Editing a minibinder against an archaeal nucleotidyl transferase domain protein

Our target was an archaeal polymerase nucleotidyl transferase domain-containing protein: MLKLIKDLTPFFEDCYRRINVREYAKIMSISPPTASKLLAFYVTEDILLSERYRNYILFYADKESKDLIALSRIYWAYRLKELLDFMESKLNSPTIILFGSLSKAEAKMDSDADLVIFSHKKVLNLENFEKKLKRKIQLFWFKSLKDVQDSNLTNSIINGYVLRGRLSF

The starting binder was a helical miniprotein of 68 residues: MKKMLKFYRKVFRYDGAERDAELLEILADFLAQELRNNPKEWAEFPEALQELRRLAKYYSEKVKRENQ

The predicted pose of the binder on its target:
């Protein structure tokens, strides 16, 4: 896994996380001086923000950062690869789109993985994937985009991240 | 805009990006999607996509040779 993606994983899995240097060092199993350098570097790269809180500096995801959102989407494409390969093996050329909080760098630890599937619906055993992700996987099945009757959902799909196949109108 | 060139440079400043064929394919797919959705902002990036796919193929084949 790319070092940049690995370093930022705690912030992709919980985009509302606000942690100091010692907490980050513990999560990543690195020294506090190394953690301090990494966190400061990602602030200079416009990926993280920091704020002073008493005698701590707290670091958190810059959700206005297009680079953070892009890196988060790349992370989830990587994290979901086994699930996507499984779904492709069971379905006939599906289009699979990530939407919802994971697609927007708005994840919390208990956020669902929300996927739209353009394919004939099939019952799939997702239990092992849900255990690995530590999240529920929510599948939304449609034949095509025009079959999505909820305009808010349509908008979310259009603005989502295509993981497999392509979106056609 | 120079966004993807800056992003590409950020990714390749860190060890392992150029050696991870799977990640390089994911980056190429991300860029391909960006080129389709935001062609004006990414006008200079067709060459970057070609480069990512070439590197992904190279490292995929290198891993196969090393595992034989």
């Amino acid at each position: 896994m790319l070092k940049l993606i690995k370093d930022l994983t705690p912030f992709f899995e919980d985009c509302y996380r606000r942690i100091n240097v010692r907490e980050y060092a513990k999560i990543m199993s690195i020294s506090p001086p190394t953690a301090s350098k990494l966190l400061a570097f990602y602030v200079t790269e416009d990926i993280l923000l920091s704020e002073r809180y008493r005698n701590y500096i707290l670091f958190y995801a810059d959700k206005e950062s297009k680079d953070l959102i892009a890196l988060s989407r790349i992370y989830w494409a990587y994290r979901l690869k086994e699930l996507l390969d499984f779904m492709e093996s069971k379905l006939n050329s599906p289009t699979i789109i990530l939407f919802g909080s994971l697609s927007k760098a708005e994840a919390k630890m208990d956020s669902d993985a929300d996927l739209v599937i353009f394919s004939h619906k099939k019952v799939l055993n997702l239990e092992n994937f849900e255990k690995k992700l530590k999240r529920k996987i929510q599948l939304f099945w449609f034949k095509s985009l025009k079959d999505v009757q909820d305009s808010n959902l349509t908008n979310s799909i259009i603005n989502g991240y295509v993981l497999r196949g392509r979106l056609s109108f | 805009m120079k966004k993807m060139l800056k992003f590409y440079r950020k990714v390749f400043r860190y060890d392992g990006a150029e050696r991870d064929a799977e990640l390089l394919e994911i980056l190429a797919d991300f860029l391909a999607q960006e080129l389709r959705n935001n062609p004006k902002e990414w006008a200079e990036f067709p060459e970057a996509l070609q480069e990512l796919r070439r590197l992904a193929k190279y490292y995929s084949e290198k891993v196969k040779r090393e595992n034989q």

The site centred on target A70, L71, I74, A77 and Y78, bordered by L2, L4, Y161, V162 and charged residues including K66, D67, K81 and R166. Every structure and outcome here was computed, and none was measured. Each design edited the baseline, meaning the best binder so far, and only improvements were carried forward.

We began with D15F, at an aspartate that grazed target K3. Predicted affinity decreased. No reliable pose emerged to explain why.

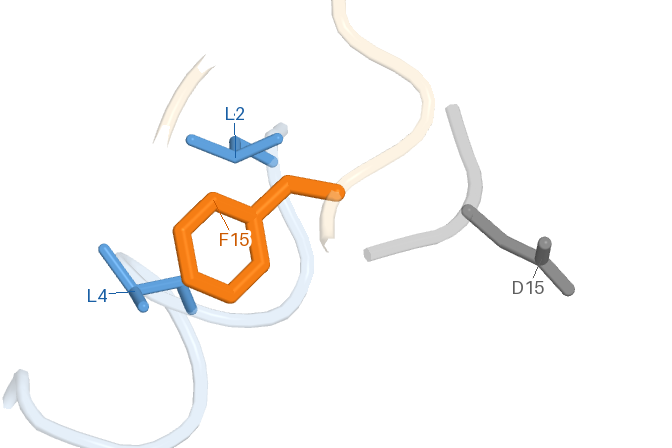
D15F overlaid on the baseline pose near target L2 and L4, with the old side chain gray, the new orange and target residues blue. Each close-up shows one of several predicted models, with close polar atoms joined by dashes; the discussion ignores those that don't recur across predictions.

Next came K3H and L23A, where the lysine had brushed target K66 and the leucine rested against L2. Predicted affinity held steady. The histidine hydrogen-bonded to target D67 and the alanine met L2 and Y78, but binder L27 left target I74, perhaps cancelling those gains.

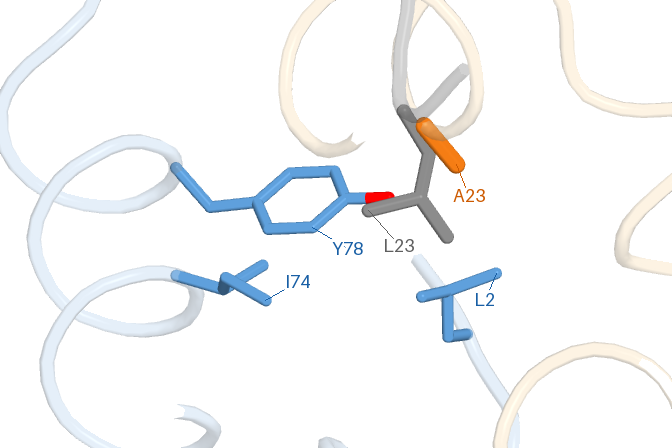
L23A beside target L2, I74 and Y78.

E22V and E25K changed the second helix. Binder E22 had lain against target Y78 and salt-bridged K81, while E25 had no lasting partner. The pair was expected to reduce affinity. The pose was uncertain, and neither edit could be blamed alone.

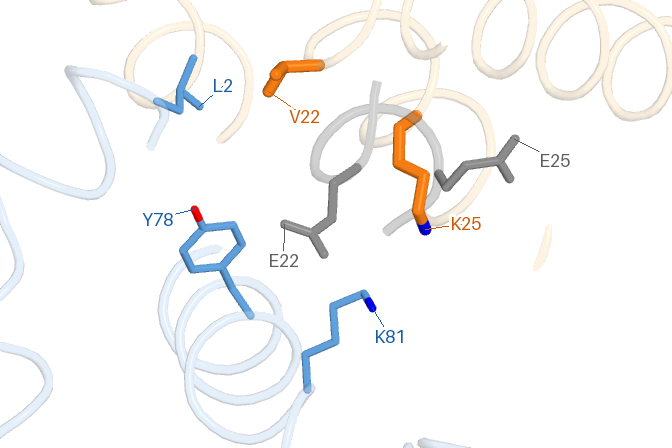
E22V and E25K overlaid on the baseline pose near target L2, Y78 and K81.

E22A removed the same bridging glutamate, alongside K62I away from the interface. Predicted affinity fell, leaving no dependable complex to inspect.

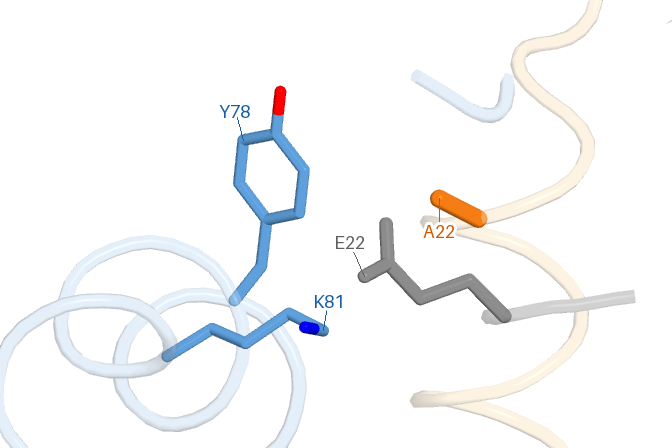
E22A beside target Y78 and K81.

D15E lengthened the acid near target K3, while Q33R replaced a glutamine that touched target Y161 and hydrogen-bonded to the V162 backbone. Computed affinity dropped. Losing that bond may have mattered, but the pose was unresolved.

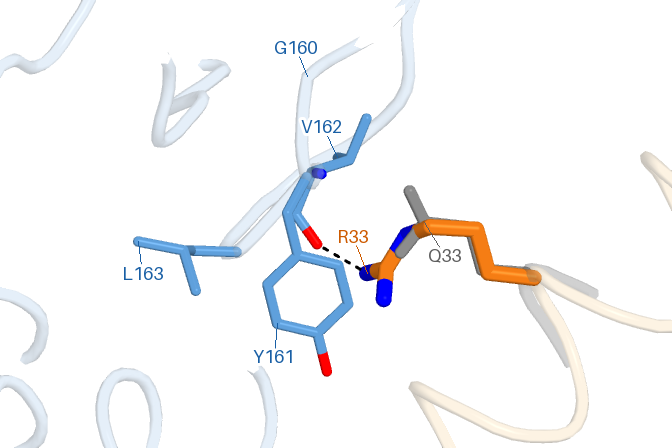
Q33R beside target G160, Y161, V162 and L163.

The next design combined D15F, G16L, E22A and F30H. Binder D15 had skimmed target K3, G16 had no steady contact, E22 bridged to K81, and F30 lay on A70, I74 and Y161. Predicted affinity increased greatly, making this the baseline.

The binder shifted: F15 reached target I74, A22 touched K81, and H30 hydrogen-bonded to Y161. Binder E41 gained a salt bridge to target K66, while K10 lost its bridge to D67. Both D15F and E22A had appeared in losing designs, so their effects probably depended on the accompanying edits.

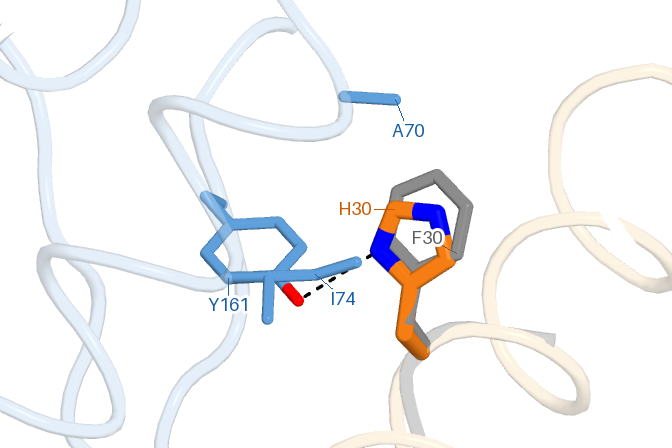
F30H beside target A70, I74 and Y161.

F7W enlarged a ring nestled against target D67, A70 and L71. Predicted affinity decreased sharply. Tryptophan hydrogen-bonded to D67 but left L71, and binder E41 lost its salt bridge. The larger ring probably fitted this hydrophobic patch poorly.

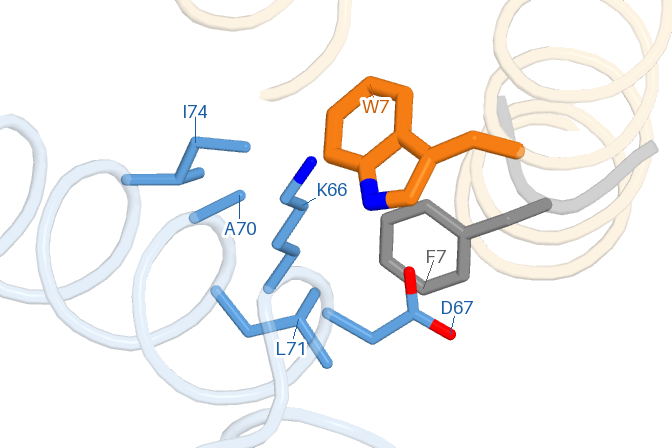
F7W among target K66, D67, A70, L71 and I74.

F7R put a positive charge in place of that same ring, near target D67. It was expected to reduce affinity greatly. No trustworthy pose remained, but together these substitutions suggested a preference for phenylalanine's size and nonpolar surface.

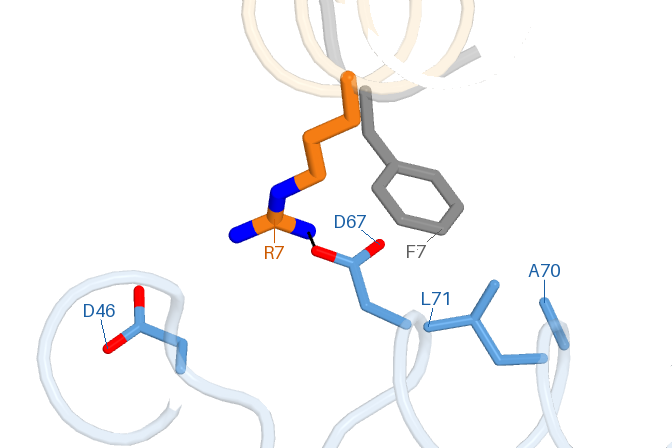
F7R near target D46, D67, A70 and L71.

E18W replaced a glutamate leaning on target L2. Modelled affinity fell steeply, and without a settled pose the cause stayed unclear.

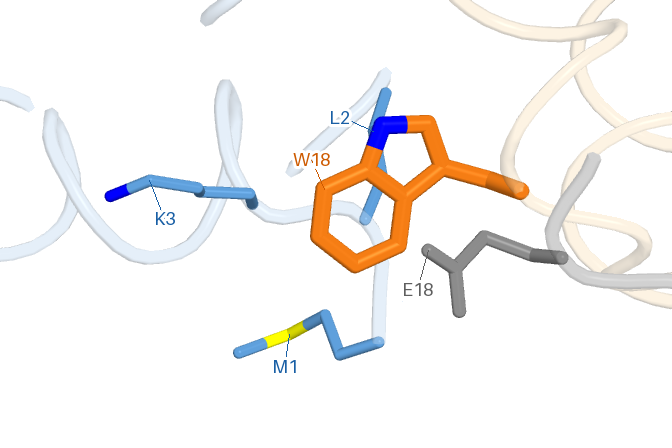
E18W beside target M1, L2 and K3.

F15Y added a hydroxyl to the ring contacting target I74. Predicted affinity increased, and the edit was kept. Tyrosine touched both I5 and I74, while binder Y8, V11 and D20 picked up target A70, L4 and Y78, respectively. This broader packing apparently outweighed contacts lost by binder E18 and E41.

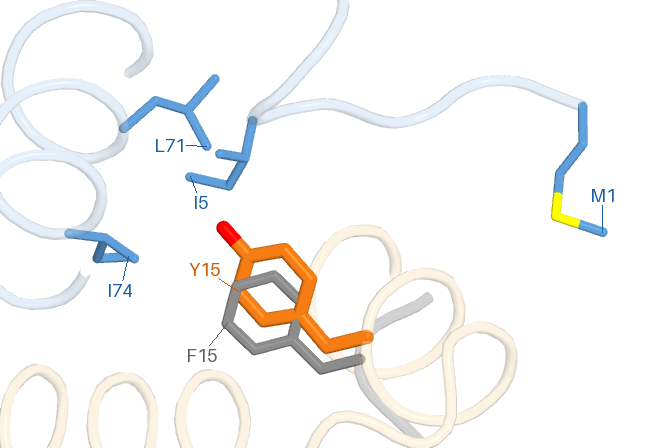
F15Y among target M1, I5, L71 and I74.

Then came M4K, Y8L, E18Y and L27I. Binder M4 and Y8 had rested on target K66 and A70, E18 had skimmed L2 through L4, and L27 had grazed I74. A large decrease in predicted affinity followed. The binder could not be placed reliably, and no single cause was identifiable.

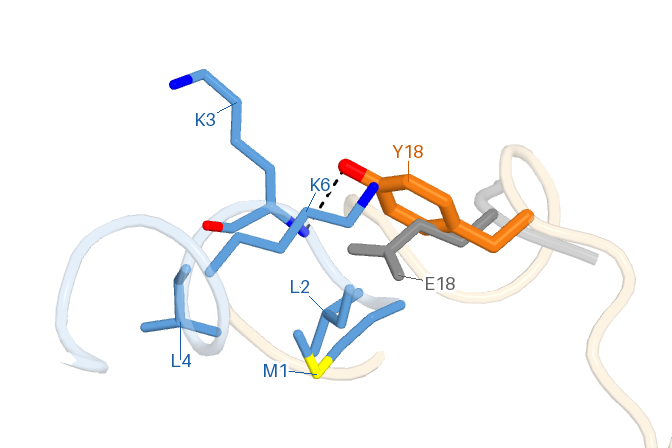
E18Y near target M1, L2, K3, L4 and K6.

M4Q changed the methionine against target K66, and P46A a fourth-helix proline outside the interface. The pair was expected to enhance affinity and became the baseline. Glutamine kept the K66 contact, while binder D20 let go of target Y78. A polar amide might suit that charged edge, or alanine might steady the helix; the contacts did not settle it.

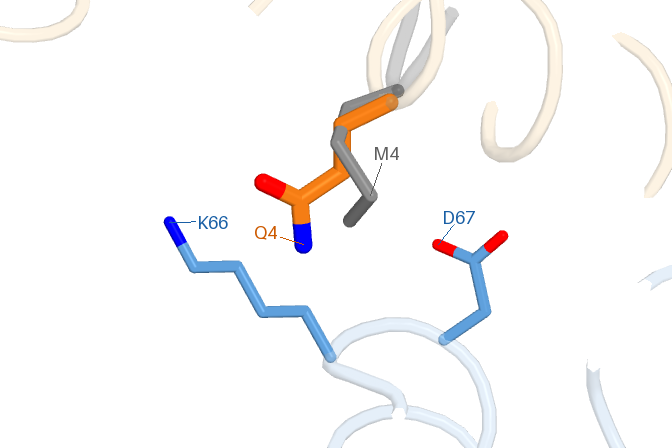
M4Q beside target K66 and D67.

A22Y enlarged an alanine touching target Y78 and K81. Predicted affinity was essentially unchanged, so alanine stayed. Tyrosine kept those neighbours and hydrogen-bonded to target R164 and the A77 backbone, perhaps merely replacing bonds to water.

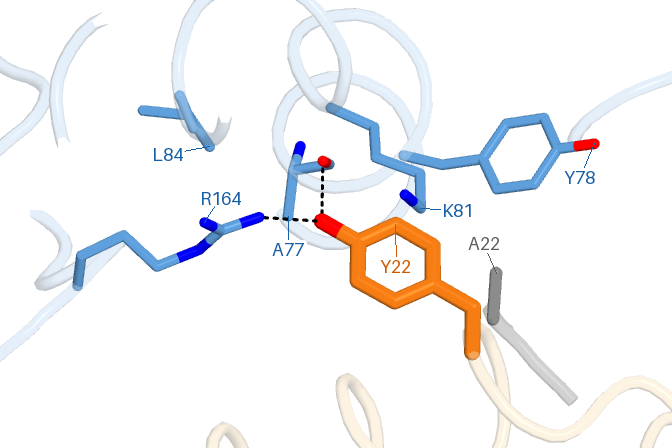
A22Y among target A77, Y78, K81, L84 and R164.

V11M, Y15T, L23F and I26K arrived together. Between them, the old residues had covered target L4, I5, I74, A77 and Y78. Computed affinity plunged, with no credible pose. Removing the tyrosine ring and putting lysine against a hydrophobic surface were plausible causes, though neither was isolated.

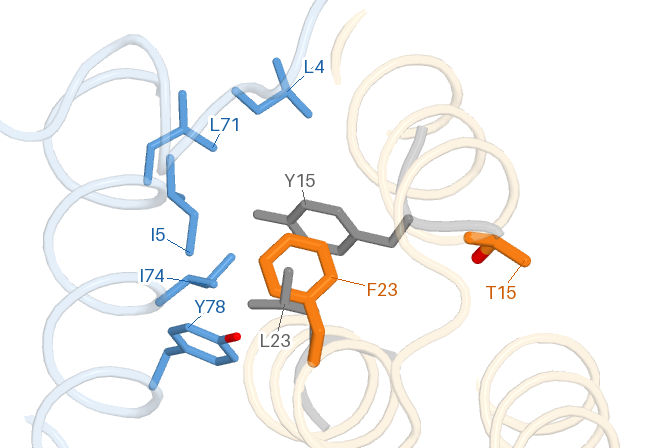
Y15T and L23F overlaid on the baseline pose near target L4, I5, L71, I74 and Y78.

Another design carried Y15D, L16G, H30F and K62I. Binder Y15 had touched target L4 and I74, and H30 had hydrogen-bonded to Y161; L16 and K62 lacked steady partners. Predicted affinity decreased greatly. The pose became uncertain, possibly through losing both tyrosine packing and the histidine's bond.

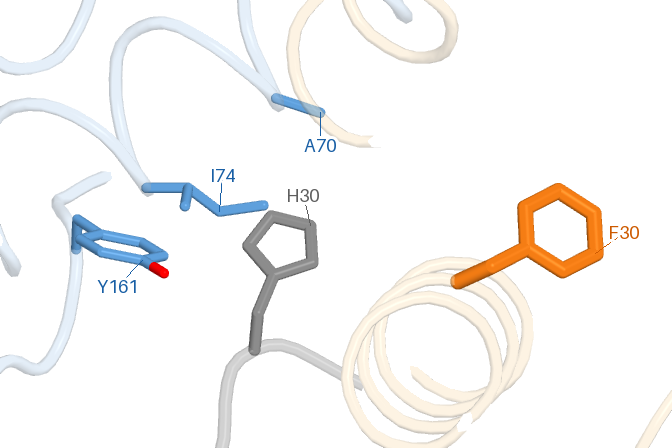
H30F overlaid on the baseline pose near target A70, I74 and Y161.

E18R and R36E each reversed a charge. The glutamate had just reached target L2, and the arginine lay against target R166. The combination was expected to reduce affinity substantially. Although an acid facing R166 looked attractive on paper, no reliable pose supported that pairing, and either edit could have been responsible.

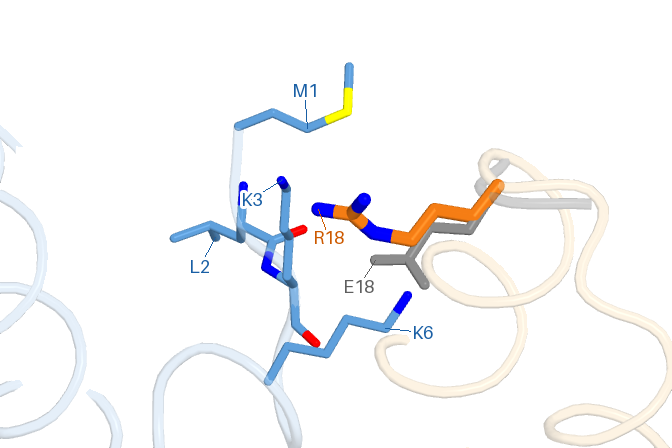
E18R overlaid on the baseline pose near target M1, L2, K3 and K6.

Q4M and H30F restored starting residues where glutamine had met target K66 and histidine had met A70, I74 and Y161. Predicted affinity fell markedly. Phenylalanine kept the packing but could not hydrogen-bond to Y161, and methionine added target D67. Binder Y14, Y15 and L23 also lost hydrophobic contacts, suggesting that one or both polar residues had helped seat the helices.

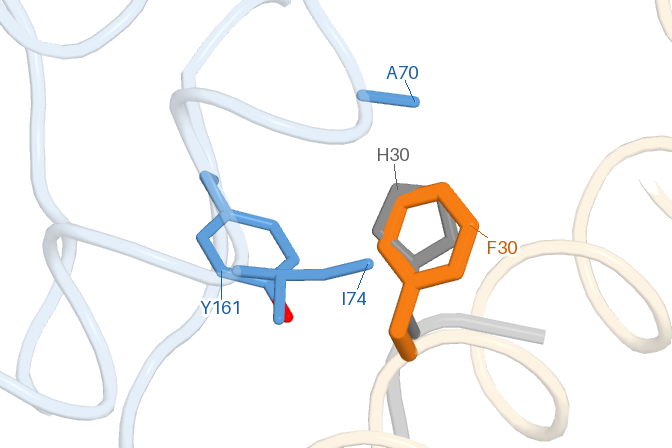
H30F beside target A70, I74 and Y161.

R36G removed the side chain lying against the like-charged target R166. The result was a large decrease in predicted affinity. Glycine made no lasting contact, and binder Y15 and L23 slipped off target I74 and I5. Arginine's packing may have outweighed the repulsion, or glycine may have loosened the helix.

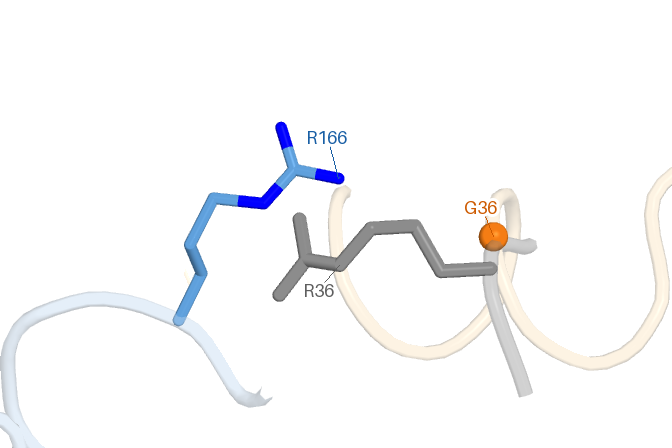
R36G beside target R166.

The best design overall carried M4Q, D15Y, G16L, E22A, F30H and P46A. It had a confidently modelled interface and much higher predicted affinity than the start.

Its sequence was: MKKQLKFYRKVFRYYLAERDAALLEILADHLAQELRNNPKEWAEFAEALQELRRLAKYYSEKVKRENQ

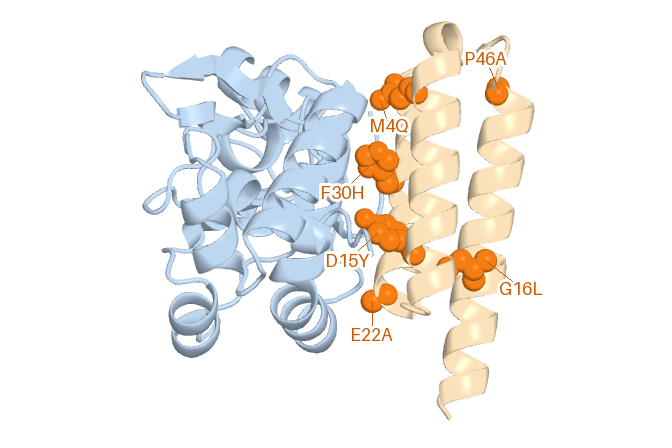
The final complex, with the target pale blue, the binder pale orange and side chains differing from the start as orange spheres.

So what did this target want? The predictions favored hydrophobic coverage of its I74 and the surrounding surface: binder F7 on target I47 and L71, Y15 on L4 and I74, and aliphatic L23 and I26 around Y78. Binder V11 and Y14 extended that cover over target L4.

Around this core, they favored polar side chains, with binder H30 hydrogen-bonding to target Y161, Q33 to the V162 backbone, and Q4 beside K66, although these positions were only edited in combinations. Arginine was preferred to glycine at binder position 36, while position 22 accepted alanine or tyrosine.

The predictions argued against tryptophan or arginine at binder position 7, tryptophan at 18 and, less certainly, charges at 15 or 26. They also cautioned against trading packing for hydrogen bonds, since a new bond alone was no guarantee of higher predicted affinity.